Side-chain changes in a nanobody against a TlpA family reductase

The surface this binder covers is mostly helical: a patch of small and nonpolar side chains, bordered by polar and charged ones and a little loop. It belongs to a TlpA family protein disulfide reductase from Verrucomicrobiaceae, and the binder is a nanobody of 114 residues. All structures here are computed, and every verdict on binding is a prediction drawn from a modelled interface rather than a measurement.

Target sequence: MKKALFVCALLALPGLGLAKDKKEETAVPSASVDQVRWGTPANEAAFDKDQLKGKVVVVEQWGVHCAPCIASLPNLAKMAKTYEKSGLVIVGLESQNGSKEEITKLINDARVKYPIQSGGSVPVSSSGIPHALVFGADGKLTWHGNPHDEDFEKEVKKALREAKAGAKTESKL

Starting binder: QVQLVETGGGLVQPGGSLRLSCTASGFTSDNAWMTWYRQAPGKQRELVAVISSDGKITNYTDSVRGRFTISRDNTKNMVYLQMNSLKPEDTAVYYCNVWYRKSWGQGTQVTVSS

Numbering is sequential along each chain, with no antibody scheme applied. At the start, the binder's CDR1 reaches target I70, P74 and D109 through R111. CDR2 meets A67, I70, A71, K105, L106 and D109, CDR3 meets P74, N75 and K78, and framework L47 rests on A67 and P68. Each variant makes one change to the baseline, meaning the best design so far, and is compared with it.

Q: What happens to predicted affinity for the target when K102Y is introduced into the binder?

A: It falls sharply. Binder K102, in CDR3, only grazes target E153, yet with tyrosine there the complex has no reliable modelled arrangement. Losing a positive charge near that acid may matter, but so faint a contact does not explain so large a drop.

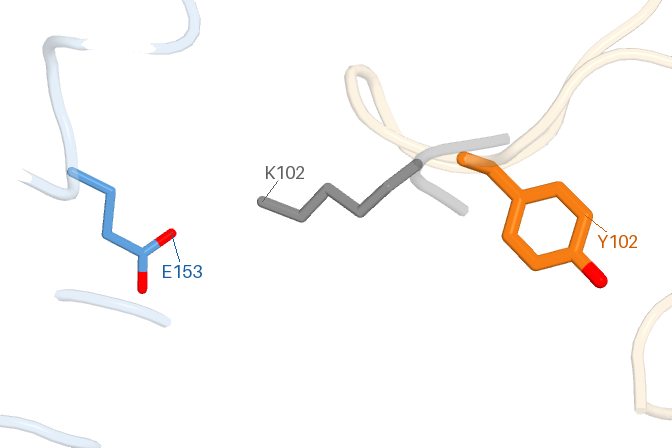
K102Y beside target E153, with the old side chain in gray, the new one in orange and target residues in blue. These views use one predicted model apiece and draw its polar contacts as dashes; only those that persist from model to model count as bonds in the text.

Q: Is the W99P variant predicted to enhance binding?

A: No, predicted binding is greatly reduced. Binder W99, in CDR3, lies across target P74, N75 and K78, whereas proline reaches only P74. Binder Y100 picks up N75 and K78, and binder N31 leaves target R111. The neighbor is apparently a poor substitute for tryptophan's broad ring.

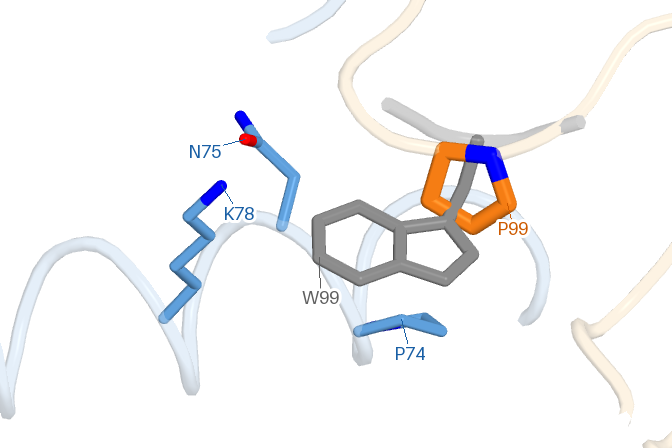
W99P with target P74, N75 and K78.

Q: May I ask whether V50I is bad news for predicted binding?

A: Yes, very bad news. In CDR2, binder V50 rests on target A71, and isoleucine adds I70. However, the binder shifts, pulling its W33 off target P74 and its N31 off R111. The fit may be too close for even one more carbon.

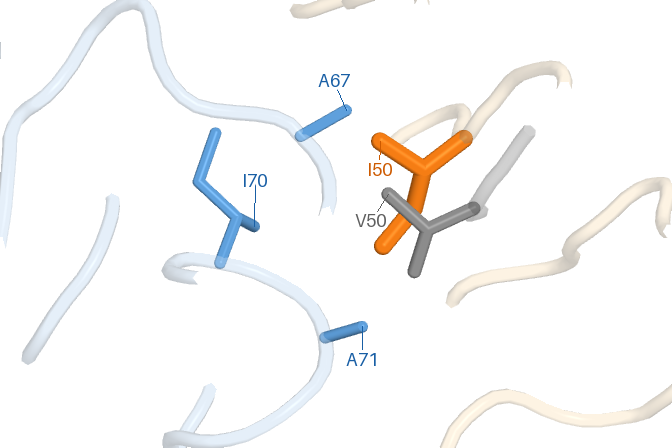
V50I with target A67, I70 and A71.

Q: How does predicted affinity respond to W99L?

A: It drops steeply. Tryptophan's contacts with target P74, N75 and K78 give way to a complex that cannot be placed with confidence. Leucine is hydrophobic too, but probably lacks the reach and flat face to cover this stretch of helix.

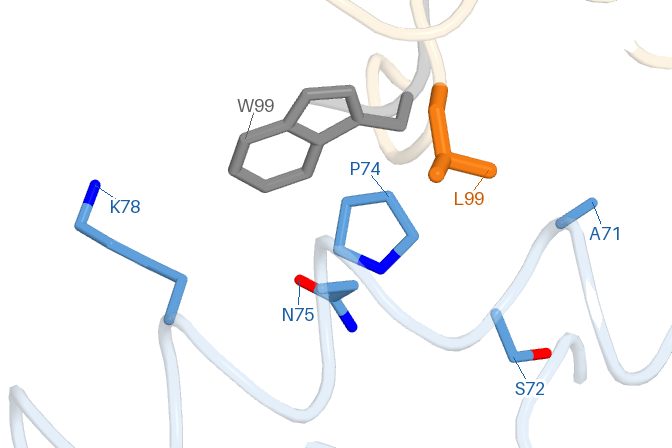
W99L, laid onto the earlier design's pose, with target A71, S72, P74, N75 and K78.

Q: Does K56S enhance binding in the model?

A: Yes, it enhances predicted binding. Binder K56, in CDR2, hardly meets target K105, while serine hydrogen-bonds to both K105 and D109. A short hydroxyl side chain can donate and accept hydrogen bonds, and the change also removes a positive charge from beside a target lysine. Either could help. K56S is carried into the baseline.

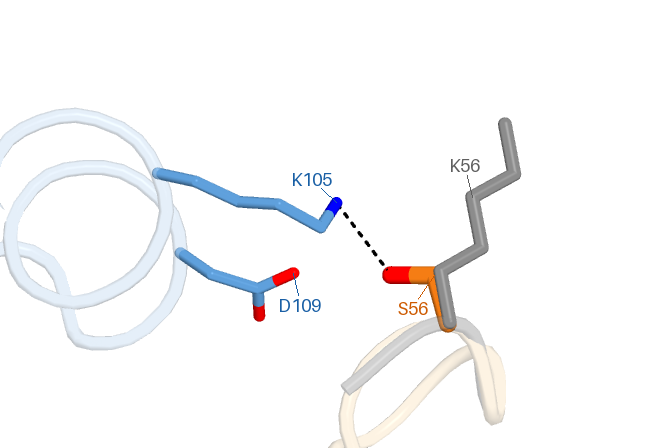
K56S with target K105 and D109.

Q: Would W33Y be bad news for the binder's predicted affinity?

A: No, it is good news. In the baseline, CDR1 residue W33 sits against target I70, P74, D109 and A110. Tyrosine gives up I70, keeps the rest and hydrogen-bonds to D109, a bond that tryptophan makes in the starting design but not after K56S.

The gain comes despite losing the salt bridge from binder D30 to target R111 and the hydrogen bond from binder S56 to target K105. A smaller ring with a polar tip seems to suit a spot where nonpolar surface meets an acid. The baseline now carries both K56S and W33Y.

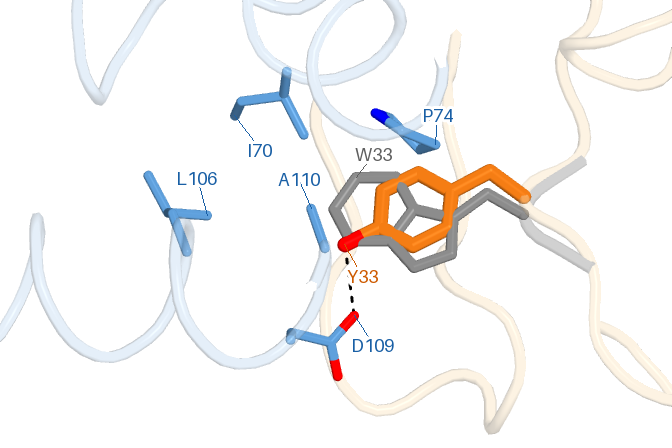
W33Y with target I70, P74, L106, D109 and A110.

Q: What happens to computed affinity with N59F?

A: It falls a long way. Binder N59, in CDR2, nestles against target A67 and I70, and with phenylalanine no dependable binding position emerges. Although those neighbors are nonpolar, the space may not accommodate a rigid ring.

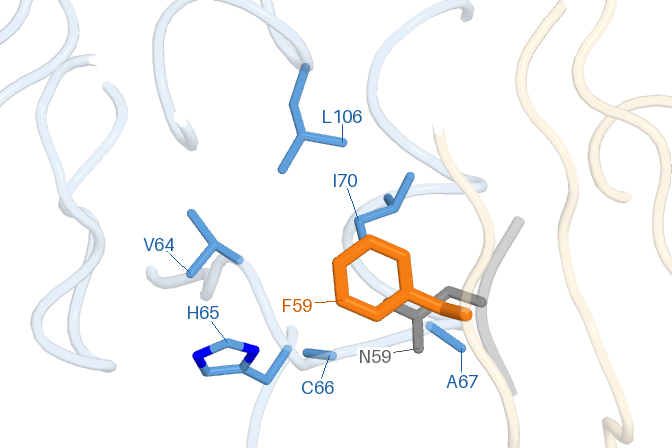
N59F with target V64, H65, C66, A67, I70 and L106.

Q: Is binding expected to improve in the N59L variant?

A: No, it is expected to weaken greatly. Leucine keeps target A67 but trades I70 for H65, and the binder moves. Binder Y33 gains contact with target I70 and hydrogen-bonds to its backbone instead of to D109. Binder S52 meets target K105, while binder V50 loses A67 and I70. Leucine is close to asparagine in size, so the amide's shape or polarity probably matters.

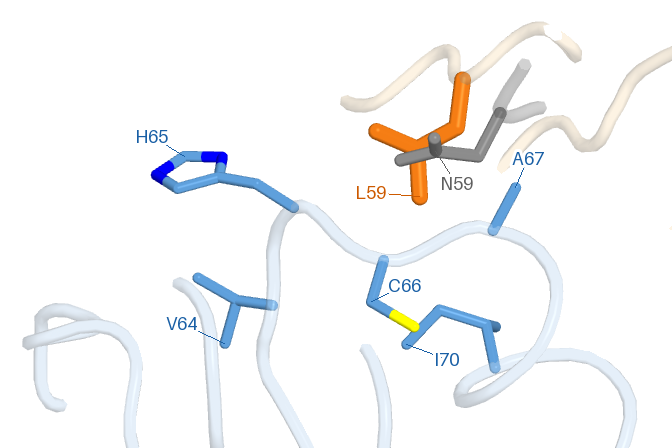
N59L with target V64, H65, C66, A67 and I70.

Q: If you don't mind my asking, is I57G bad news for modelled binding?

A: Yes, seriously so. Binder I57, in CDR2, leans on target K105, L106 and D109, and the glycine variant has no convincing docked position. Removing the side chain presumably uncovers this part of the helix and may also loosen the binder's backbone.

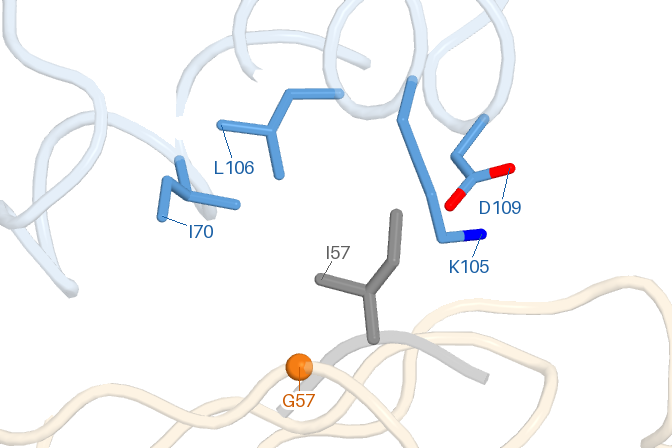
I57G with target I70, K105, L106 and D109.

Q: Where does predicted affinity go when W99M is introduced?

A: It falls, though less severely than with proline or leucine at this position. Methionine holds no lasting contact with the target, where tryptophan covers P74, N75 and K78. This again suggests a need for the broad ring, but the contacts do not explain why the loss is milder.

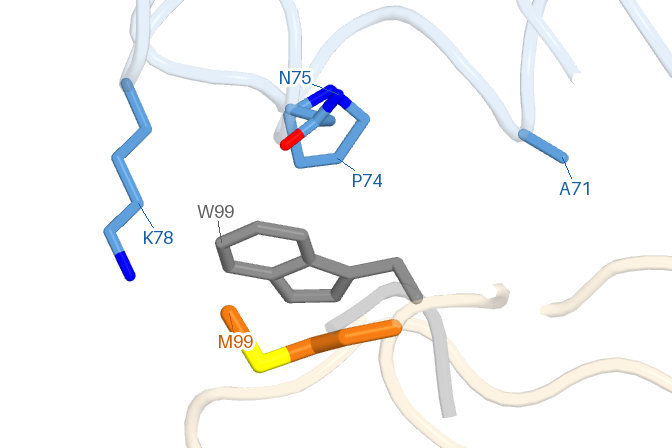
W99M with target A71, P74, N75 and K78.

Q: Does the Y33R variant enhance predicted binding?

A: No, it reduces it heavily. Binder Y33 lies against target P74, D109 and A110 and hydrogen-bonds to D109. Arginine could in principle pair with that acid, but the modelled complex becomes unreliable. Aromatic packing appears to be worth more here than a complementary charge.

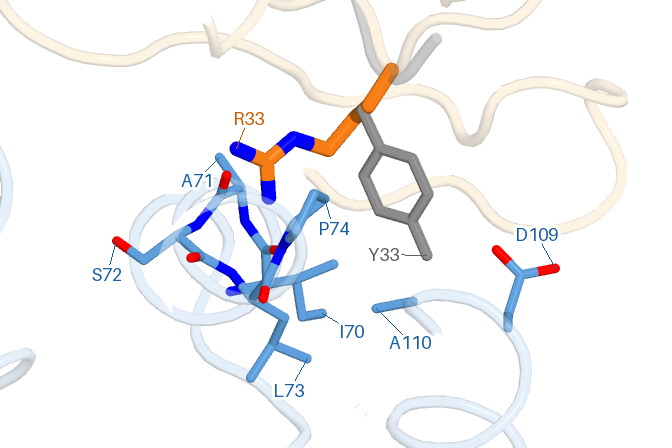
Y33R, laid onto the earlier design's pose, with target I70, A71, S72, L73, P74, D109 and A110.

Q: Might I ask whether I57W is bad news for the binding prediction?

A: Yes, it is a major setback. Isoleucine's fit against target K105, L106 and D109 is replaced by an uncertain placement of the whole binder. Since glycine also fares badly, the position seems to need a particular size and shape, which tryptophan likely overshoots.

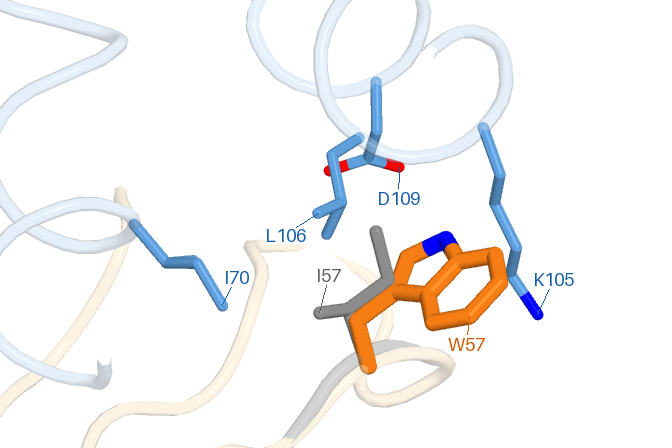
I57W, laid onto the earlier design's pose, with target I70, K105, L106 and D109.

Q: What does N59G do to predicted affinity?

A: It lowers it greatly. Where asparagine sits against target A67 and I70, glycine merely brushes H65 and A67, and the binder slides. As with N59L, binder Y33 settles on target I70 and swaps its hydrogen bond from D109 to the I70 backbone.

Binder L47 takes over target A71 from V50, and binder D54 moves away from the like charge of target D109, without rescuing the variant. With ring, aliphatic and absent side chains all losing, N59 plausibly helps hold the binder in register.

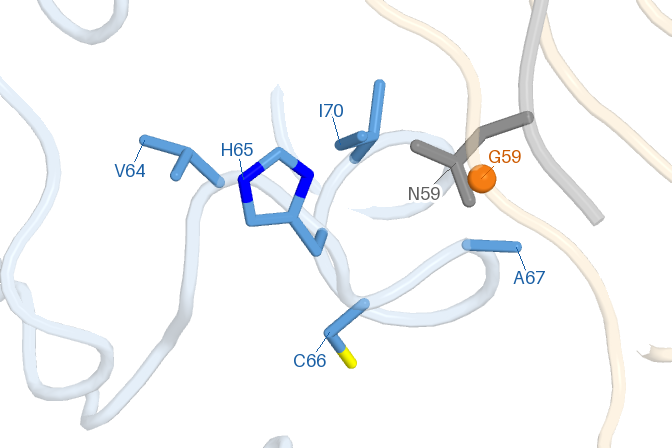
N59G with target V64, H65, C66, A67 and I70.

Q: Is Y33K predicted to strengthen binding?

A: No, predicted binding is far weaker. In place of tyrosine's packing on target P74, D109 and A110 and its hydrogen bond to D109, lysine yields no trustworthy arrangement. Like arginine, it is a flexible, positive chain that probably cannot stand in for a ring.

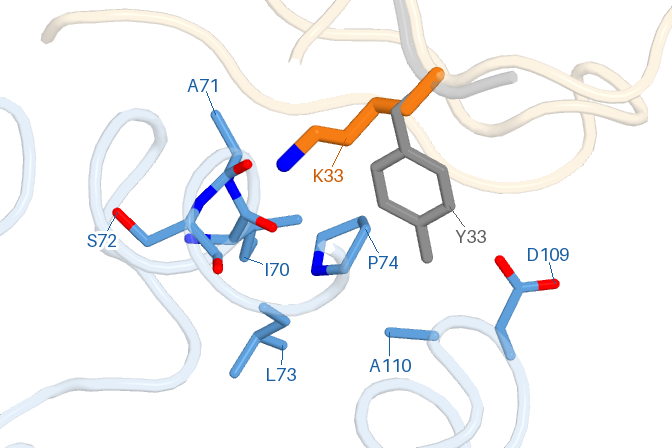
Y33K, laid onto the earlier design's pose, with target I70, A71, S72, L73, P74, D109 and A110.

Q: Should T35D count as bad news for computed binding?

A: Yes, very much so. At this CDR1 position, threonine and aspartate both just skim target A71, so the contacts do not account for the loss. One possibility is the cost of placing an unpaired negative charge beside nonpolar surface.

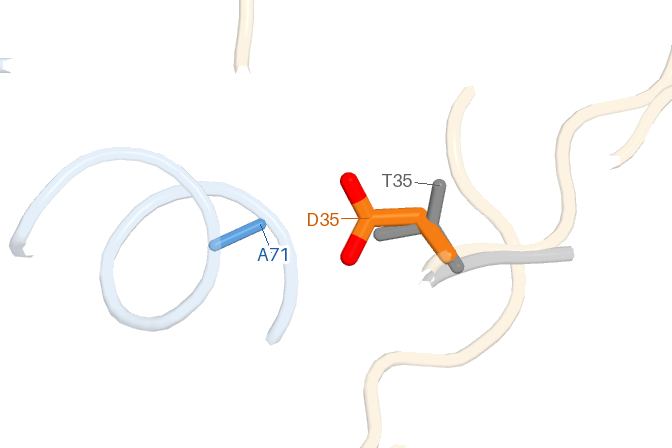
T35D with target A71.

Q: What happens to expected affinity when the binder carries I57Y?

A: It falls markedly. Isoleucine fits against target K105, L106 and D109, while tyrosine leaves the binder without a credible position. Together with the glycine and tryptophan variants, this points to a site suited to a medium, branched side chain.

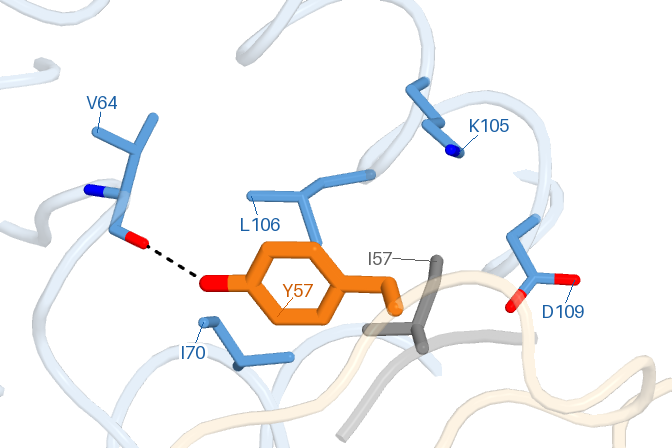
I57Y with target V64, I70, K105, L106 and D109.

The best design overall carries K56S and W33Y. It is predicted to bind better than the start, and its interface is modelled with confidence.

Final binder: QVQLVETGGGLVQPGGSLRLSCTASGFTSDNAYMTWYRQAPGKQRELVAVISSDGSITNYTDSVRGRFTISRDNTKNMVYLQMNSLKPEDTAVYYCNVWYRKSWGQGTQVTVSS

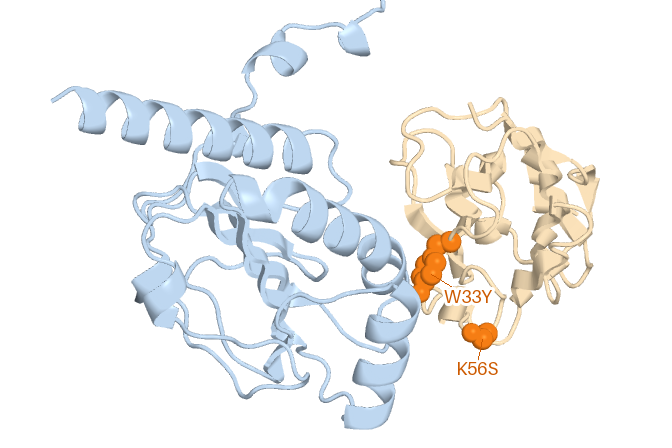
The whole final complex, with the target in pale blue, the binder in pale orange and the side chains that differ from the start as orange spheres.

For this target, the predictions favor aromatic rings at two binder positions: tyrosine at 33, covering target P74 and A110 and hydrogen-bonding to D109, and tryptophan at 99, spanning target P74, N75 and K78. In CDR2 they favor compact side chains, with V50 on target A67, I70 and A71, I57 on K105, L106 and D109, and N59 on A67 and I70. Serine is preferred to lysine at 56, although it is not among the main contacts of the final interface. Binder L47 still covers target A67 and P68, and binder D54 remains near the like charge of D109, but neither is tested.

The predictions argue against extra bulk at binder positions 50 and 57, glycine at 57, and phenylalanine, leucine or glycine at 59. They also disfavor positive charge at 33 and nonaromatic replacements at 99. Even light contacts deserve caution, since aspartate at 35 and tyrosine at 102 both bring large predicted losses.